The surface to be covered is mostly greasy, with a few charges at its rim. Two neighbouring loops, one built from small residues and one carrying an exposed tryptophan, sit beside a patch of strand; a short stretch with acidic residues lies along one edge. The target is a plant cysteine proteinase inhibitor, a cystatin, and proteins of this family use these same two loops to block papain-like proteases.

Target sequence: MASGGWQPIVAAENDKEVEDIGKFAVEEHNKEANAGLSFVRVVGGRTQVVAGVNYDLTISARDTAGVTGTYEARVWVKAWENFKKLTSFKRLY

The binder is a small helical protein of 88 residues. Two of its helices, the second and the third, lie against the target.

Starting binder sequence: MTEEDLIEILEEMKEIAEESPSVESLFLRLISIILERAKEEAKNGFDEEEKELIRKMVEEMLRYFIKESPSSRRRLEKVFEKFERLSQ

Predicted starting complex, target first:
């Protein structure tokens, strides 16, 4: 495979579809990890075509102490199946 | 099916989706992402395994699109017939 197949998302921070996926990622992480992060914004991201599309997003979110952190989330999407799945979520510091 | 045929089908899907008020914006975004990937692959010599992956997704997306967009159904059925013919 050439290039690894990742493409940057142009102006991700102003993209409504990308914002909705970022919100989904934070909500799913909160459920899975019993966390209380509050979504702030998408900082940037990239996409990869697989069987569907993988989003790899850099997200700003606030923890329960009010501290803003930077996180990386991966979400696998197949809109034609009404399917989204959080596959990875981690803090980048 | 050639790389050019696959790209043509995706471009037709994108055009119809842009004109269809009932189409979810995420679905249109995914058509665009897959189309741009197909164009990039065509520049580098399209890997047969990746071409088959995209072809299969396009089939699934067309079946979904026909079901979810009654106002565009006739146009989409023509695109699907073309897709099937080119896929022999």
């Amino acid at each position: 495979m050439a290039s690894g197949g990742w493409q940057p998302i142009v102006a991700a921070e102003n993209d409504k579809e990308v914002e909705d996926i970022g919100k989904f990622a934070v909500e799913e992480h909160n459920k899975e990890a019993n966390a209380g992060l509050s979504f702030v914004r998408v900082v940037g991201g990239r996409t990869q075509v697989v069987a569907g599309v993988n989003y790899d997003l850099t997200i700003s979110a606030r923890d329960t102490a009010g501290v803003t952190g930077t996180y990386e989330a991966r979400v696998w999407v197949k809109a034609w199946e009404n399917f989204k799945k959080l596959t990875s979520f981690k803090r980048l510091y | 099916m050639t790389e050019e045929d696959l790209i043509e089908i995706l471009e037709e899907m994108k055009e119809i989706a842009e004109e269809s008020p009932s189409v979810e914006s995420l679905f249109l975004r995914l058509i665009s992402i897959i189309l741009e990937r197909a164009k990039e692959e065509a520049k580098n010599g399209f890997d047969e395994e990746e071409k088959e992956l995209i072809r299969k997704m396009v089939e699934e997306m067309l079946r979904y699109f026909i079901k979810e967009s009654p106002s565009s159904r006739r146009r989409l059925e023509k695109v699907f017939e073309k897709f099937e013919r080119l896929s022999q």

In the target, the small-residue loop is V49 to G52, the tryptophan is W80, the strand patch includes T47, V53 and V77, and the acids at the edge are D15 and E17. In the binder, helix 2 brings L26, F27, L30, I33 and I34 to the greasy patch and R29 to the acids, while helix 3 brings L53 and M57 to the small-residue loop and E60, M61 and Y64 to W80.

Structures and binding effects here are all computed; they are plausible, but nothing has been measured. Each design below is compared with the reference, meaning the best design so far, which at first is the starting binder.

Problem. M57 sits on binder helix 3 and packs on target V50, A51, G52 and W80. I'm curious whether M57->L leaves the target bound more firmly than the reference does.

Solution. No, less firmly, by prediction. L57 keeps A51 and W80 but loses V50 and G52, and nearby I34 loses W80. Both side chains are greasy, so the likely difference is shape: branched leucine seems to cover less of the loop than slender methionine. The reference stays.

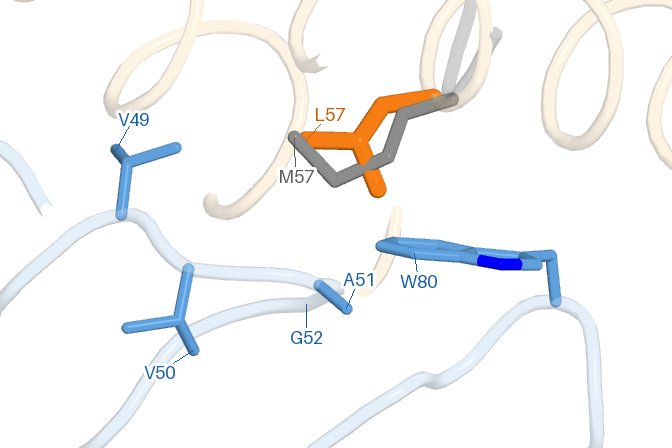
M57->L in close-up, with the old side chain gray, the new one orange and target residues V50, A51, G52 and W80 among those in blue. In every panel, a dashed line is a polar contact in that particular model; the text follows the consensus of the predictions, so the two can differ.

Problem. F27, on binder helix 2, packs on target A79 and W80. True or false: relative to the reference, F27->Q would favor binding.

Solution. False; it is predicted to disfavor binding, and by a lot. The model finds no trustworthy placement for this design, so new contacts can't be read. A plausible reason is polarity: glutamine puts an amide where a greasy ring had covered alanine and tryptophan. The reference stays.

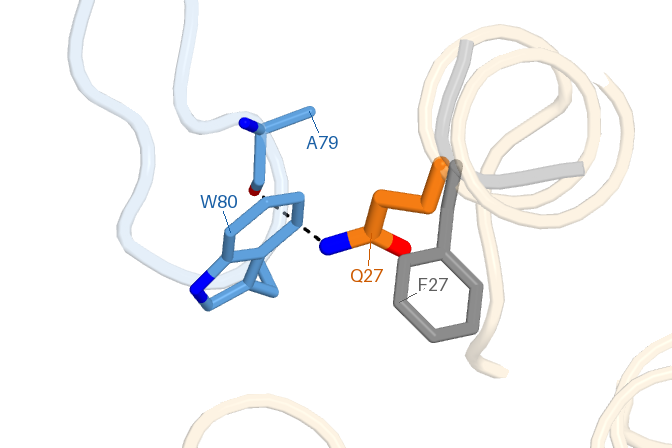
F27->Q in close-up, beside target residues A79 and W80.

Problem. I33, in the middle of helix 2, packs on target T47 and V53. Is I33->L a gain or a loss for binding, in your view?

Solution. Seemingly a loss, and a large one in the predictions. L33 still touches T47 but no longer V53. The two side chains are equally greasy and equal in size, so the branching probably matters, though one lost contact hardly accounts for so big a drop. The reference stays.

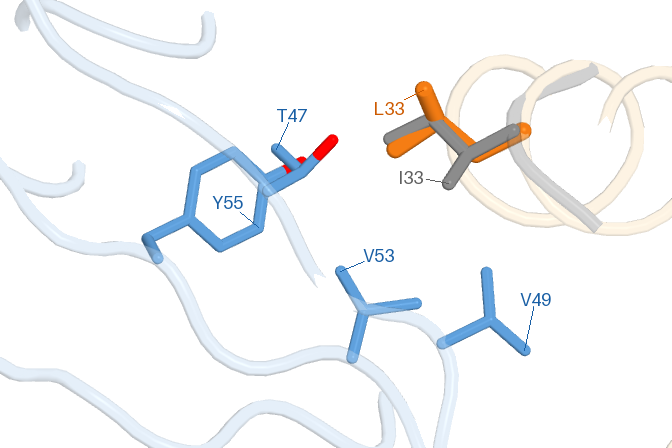
I33->L in close-up, beside target residues T47 and V53.

Problem. R29, on helix 2, forms salt bridges with target D15 and E17. Does R29->P leave the target bound more firmly than the reference does?

Solution. No, far less firmly, according to the model, which gives this design no reliable pose. The likely reason is charge: proline has none to offer the two acids. Proline also tends to disturb a helix, and this design can't separate the two effects. The reference stays.

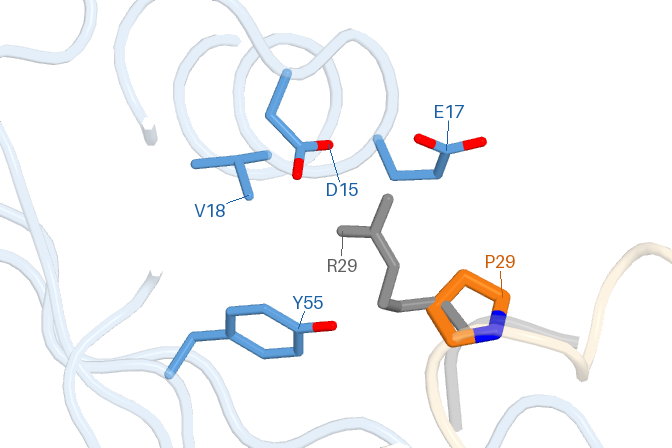
R29->P, laid onto the earlier design's pose, near target residues D15, E17 and Y55.

Problem. Y64, on helix 3, packs on target W80. True or false: Y64->F, which removes only the hydroxyl, would favor binding relative to the reference.

Solution. False; binding is predicted to be weaker, plainly though not drastically. F64 still packs on W80, and no hydrogen bond from the old hydroxyl to the target was seen, so the contacts don't explain the loss. The reference stays.

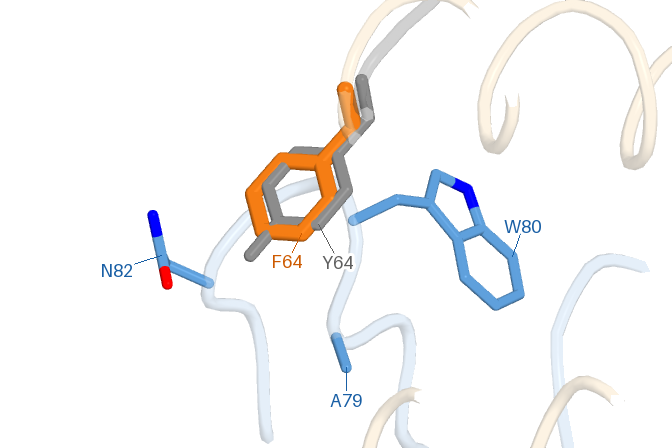
Y64->F in close-up, beside target residue W80.

Problem. I34, on helix 2, packs on target V49 and W80. Would you call I34->F a gain or a loss?

Solution. Seemingly a gain, by prediction. F34 packs on V49, G52, V53 and W80, and E60 now packs on W80 as well, while M57 gives up V50 and G52. The larger, aromatic side chain probably covers more of the greasy patch than isoleucine could. This design becomes the reference, so F34 is carried forward.

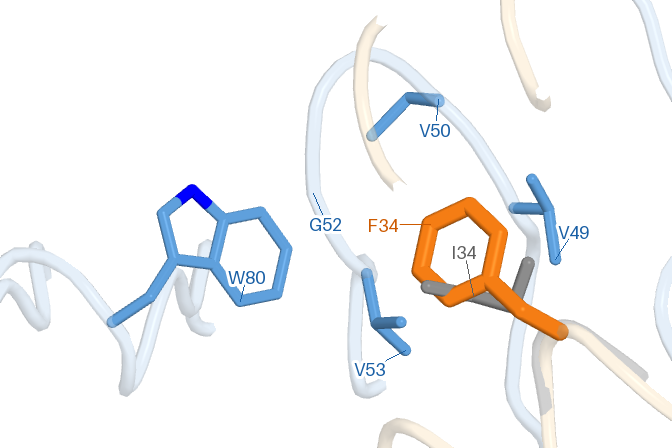
I34->F in close-up, beside target residues V49, G52, V53 and W80.

Problem. Four edits on helix 2 come together: L26->W, L30->M, I33->T and F34->L. In the reference, L26 packs on target E17, V77 and A79; L30 on V53, A79 and W80; I33 on T47 and V53; F34 on V49, G52, V53 and W80. Is the target now bound more firmly?

Solution. No, much less firmly, the model predicts, and it settles on no dependable pose. The set changes a whole greasy face at once, adding bulk at 26 and polarity at 33 and trimming 34. Which edit does the harm can't be told. The reference stays.

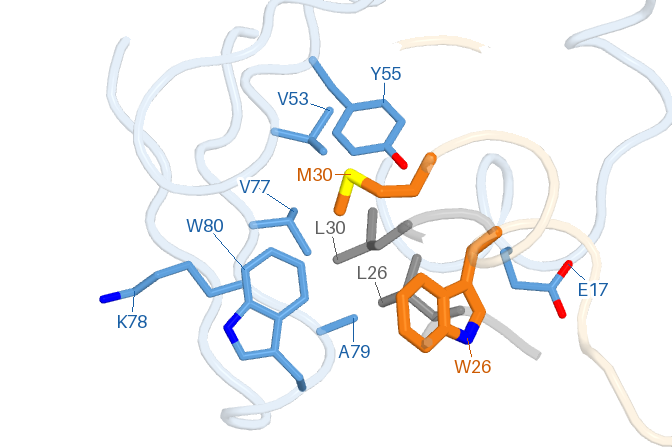
L26->W and L30->M in close-up, near target residues E17, V53, V77, A79 and W80.

Problem. Back to Y64, which still packs on target W80. True or false: Y64->V would favor binding relative to the reference.

Solution. False; it is predicted to disfavor binding strongly. V64 still meets W80, but R37 loses target G4 and E60 loses its packing on W80. Valine is small and has no ring, so it probably makes a poorer partner for a tryptophan. The reference stays.

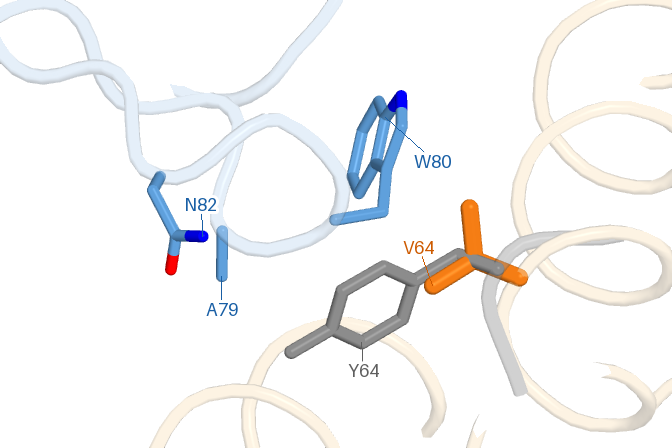
Y64->V in close-up, beside target residues A79 and W80.

Problem. E60, on helix 3, hydrogen-bonds to target W80 and packs on it, but its negative charge lies close to that of target E81. Is E60->Q a gain or a loss?

Solution. Seemingly a gain, in the predictions. Q60 keeps both the hydrogen bond and the packing on W80, though M57 loses its own touch on that residue. Glutamine is nearly the same size as glutamate but neutral, so the likely benefit is an end to the repulsion from E81. This design becomes the reference, now with F34 and Q60.

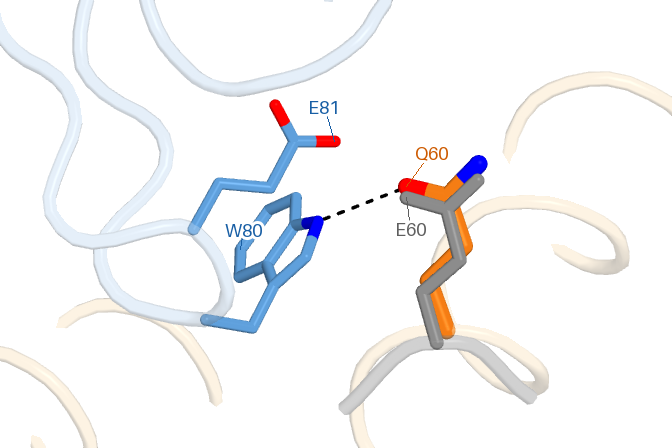
E60->Q in close-up, beside target residues W80 and E81.

Problem. Four edits again: L26->I, F27->W and L30->Y on helix 2, and L53->F on helix 3. In the reference, L26 packs on target E17 and A79, F27 on A79 and W80, L30 on V53, A79 and W80, and L53 on V50 and A51. Does this leave the target bound more firmly?

Solution. No, far less firmly, by prediction, and again without a pose to trust. Three of the four edits add aromatic bulk, which may be more than the close-fitting surface can take, but the blame can't be assigned to any one of them. The reference stays.

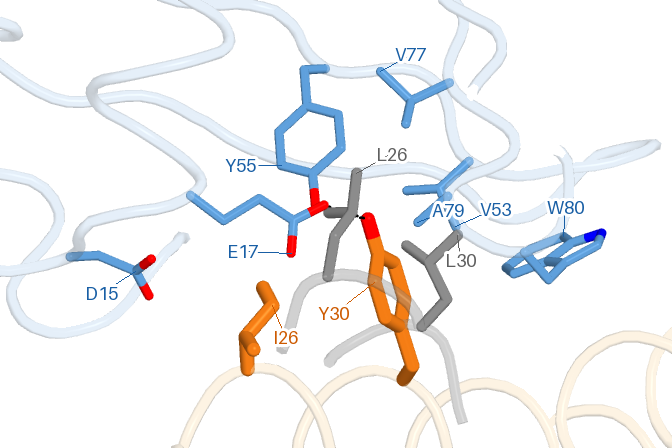
L30->Y and L26->I in close-up, near target residues E17, V53, A79 and W80.

Problem. Two edits, one on each helix: S25->P and M57->N. S25 hydrogen-bonds to target E17 and packs on it; M57 now packs only on target A51. True or false: the pair would favor binding relative to the reference.

Solution. True, the model predicts. P25 still packs on E17 without the hydrogen bond, and the N57 side chain hydrogen-bonds to the backbone of V50 and G52. Some packing is given up: L26 loses E17, I33 loses T47 and F34 loses G52. The new hydrogen bonds are a likely source of the gain, but the two edits were not tested apart. Both are carried into the new reference.

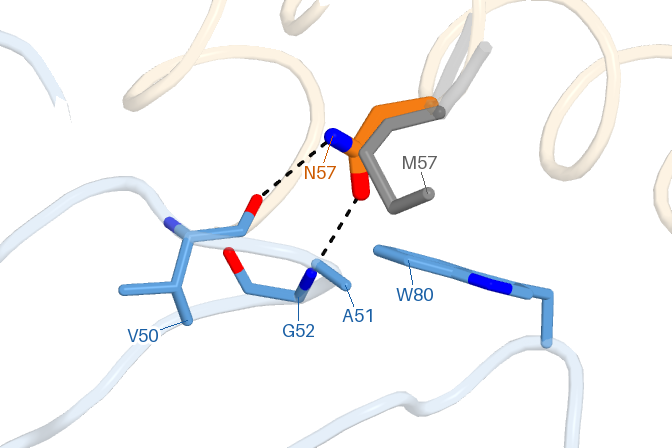
M57->N in close-up, beside target residues V50 and G52.

Problem. K39, on helix 2, has no steady contact with the target. Is K39->R a gain or a loss?

Solution. Seemingly neither; the prediction is a wash. R39 finds no steady contact either, and the positive charge is unchanged, so little difference would be expected. The reference stays.

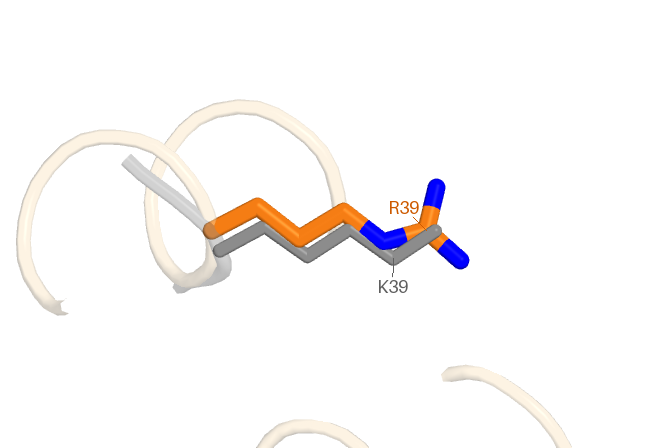
K39->R in close-up, with no target residue near enough to be drawn.

Problem. Four edits: L26->K, L30->M and I33->E on helix 2, and L53->M on helix 3. In the reference, L26 packs on target V77 and A79, L30 on V53, A79 and W80, I33 on V53, and L53 on V49 and V50. Is the target bound more firmly?

Solution. No, far less firmly, by prediction, with no believable pose. Two of the edits place a charge against greasy target residues, which probably hurts, but the share of each edit is unknown. The reference stays.

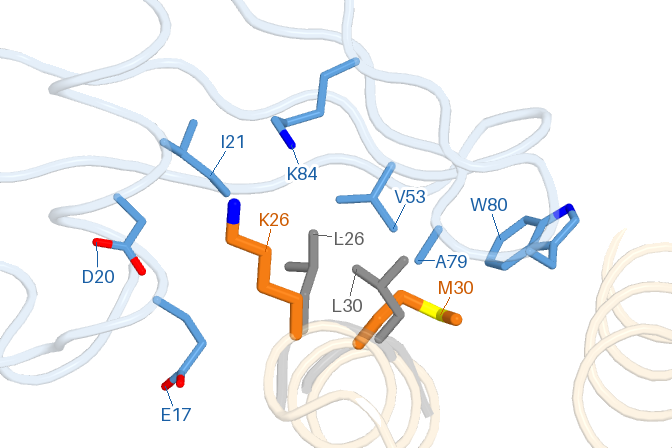
L30->M and L26->K, laid onto the earlier design's pose, near target residues E17, V53, A79 and W80.

Problem. The N57 side chain hydrogen-bonds to the backbone of target V50 and G52. True or false: N57->F would favor binding relative to the reference.

Solution. False; it is predicted to disfavor binding by a wide margin, and the pose is too uncertain to read contacts from. Phenylalanine's side chain can't make those hydrogen bonds, which is the likely reason. The reference stays.

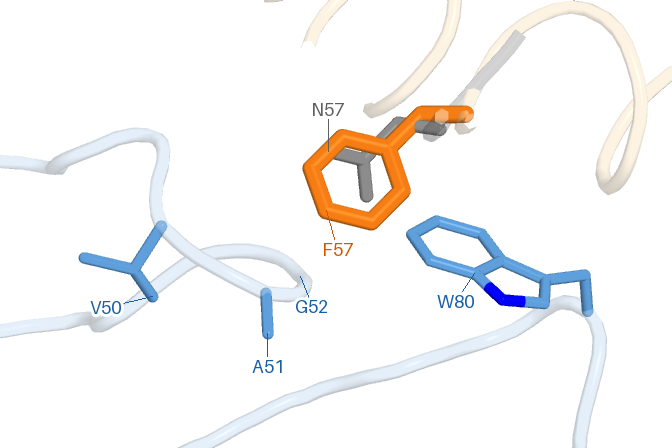
N57->F in close-up, beside target residues V50, A51, G52 and W80.

Problem. L30, on helix 2, packs on target V53, A79 and W80. Is L30->W, alone this time, a gain or a loss?

Solution. Seemingly a loss, and a large one as modelled, even though W30 touches more: G52, V53, V77, K78, A79 and W80, plus a hydrogen bond to Y55. L26 gains E17 and N57 gains W80, but L26 and F27 both lose A79, and I33 loses V53. The big side chain probably crowds its neighbours off their places. The reference stays.

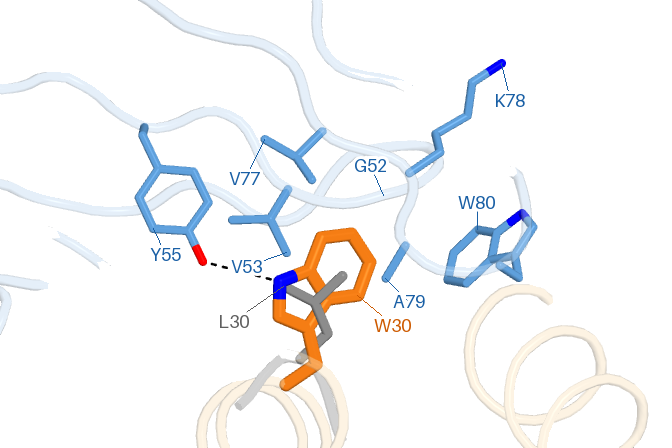
L30->W in close-up, beside target residues V53, Y55, V77, A79 and W80.

Problem. Four edits on helix 2: L30->T, R37->E, E40->R and E41->Q. L30 packs on target V53, A79 and W80, and R37 on V49; E40 and E41 have no steady contact. Does this leave the target bound more firmly than the reference does?

Solution. Yes, more firmly, by prediction. T30 keeps only W80 and E37 keeps V49, while R40 packs on Q7 and Q41 hydrogen-bonds to S3. L26 gains E17, F34 gains G52 and L53 gains M1; in exchange, F27 loses A79, F34 loses V53 and R29 loses its salt bridge with E17. The new polar contacts at 40 and 41 may help, but no edit was tried alone. All four are carried into the new reference.

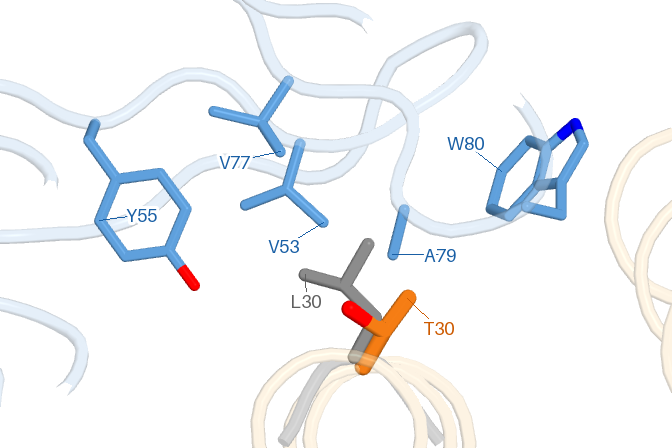
L30->T in close-up, beside target residues V53, A79 and W80.

Problem. Two edits on helix 2: L26->Y and T30->V. L26 packs on target E17 and A79, and T30 on W80. True or false: the pair would favor binding relative to the reference.

Solution. False; it is predicted to disfavor binding strongly. Yet Y26 keeps E17 and A79 and adds a hydrogen bond from its backbone to E17, V30 keeps W80, R29 regains its salt bridge with E17, and F34 gains W80. The contacts don't explain the loss, and the two edits can't be separated. The reference stays.

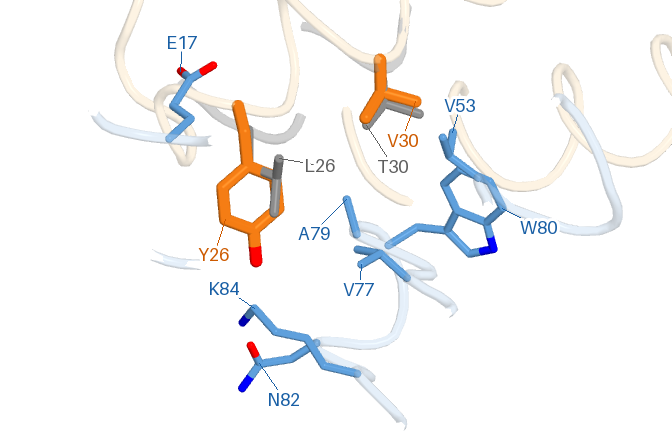
L26->Y and T30->V in close-up, near target residues E17, V77, A79 and W80.

The last reference is therefore the best design overall, and it is predicted to bind far better than the starting binder. It carries S25->P, L30->T, I34->F, R37->E, E40->R, E41->Q, M57->N and E60->Q.

Final binder sequence: MTEEDLIEILEEMKEIAEESPSVEPLFLRTISIFLEEAKRQAKNGFDEEEKELIRKNVEQMLRYFIKESPSSRRRLEKVFEKFERLSQ

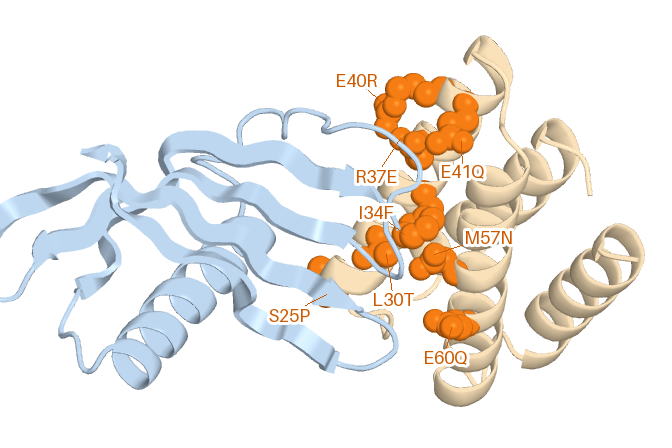
The whole final complex, with the target pale blue, the binder pale orange and the side chains that differ from the start shown as orange spheres.

What does this target want from a binder? The predictions favor a greasy centre on helix 2 with closely fitted shapes. Isoleucine at 33 is best left alone: even leucine costs a lot there. Phenylalanine at 34 suits the patch around V49 and G52. Position 27 wants a greasy ring rather than an amide. Leucine at 26 and 53 outlasted every replacement, though those were only tried in groups. At 30, tryptophan alone does badly; threonine arrived within a successful group, so its own merit is unproven.

Around W80, the predictions favor tyrosine at 64, with phenylalanine weaker and valine much weaker, and a neutral glutamine at 60, which keeps the hydrogen bond without facing E81 with a like charge. Against the small-residue loop, position 57 seems to want a side chain that can hydrogen-bond to the backbone of V50 and G52; asparagine does this, and phenylalanine in its place is costly.

At the acidic edge, arginine at 29 answers D15 and should not become proline. Farther along helix 2, arginine at 40 and glutamine at 41 reach Q7 and S3, a promising pair whose separate value is untested. What the predictions advise against is charge or extra bulk in the greasy centre, a negative charge beside E81, and the assumption that more contacts always mean tighter binding.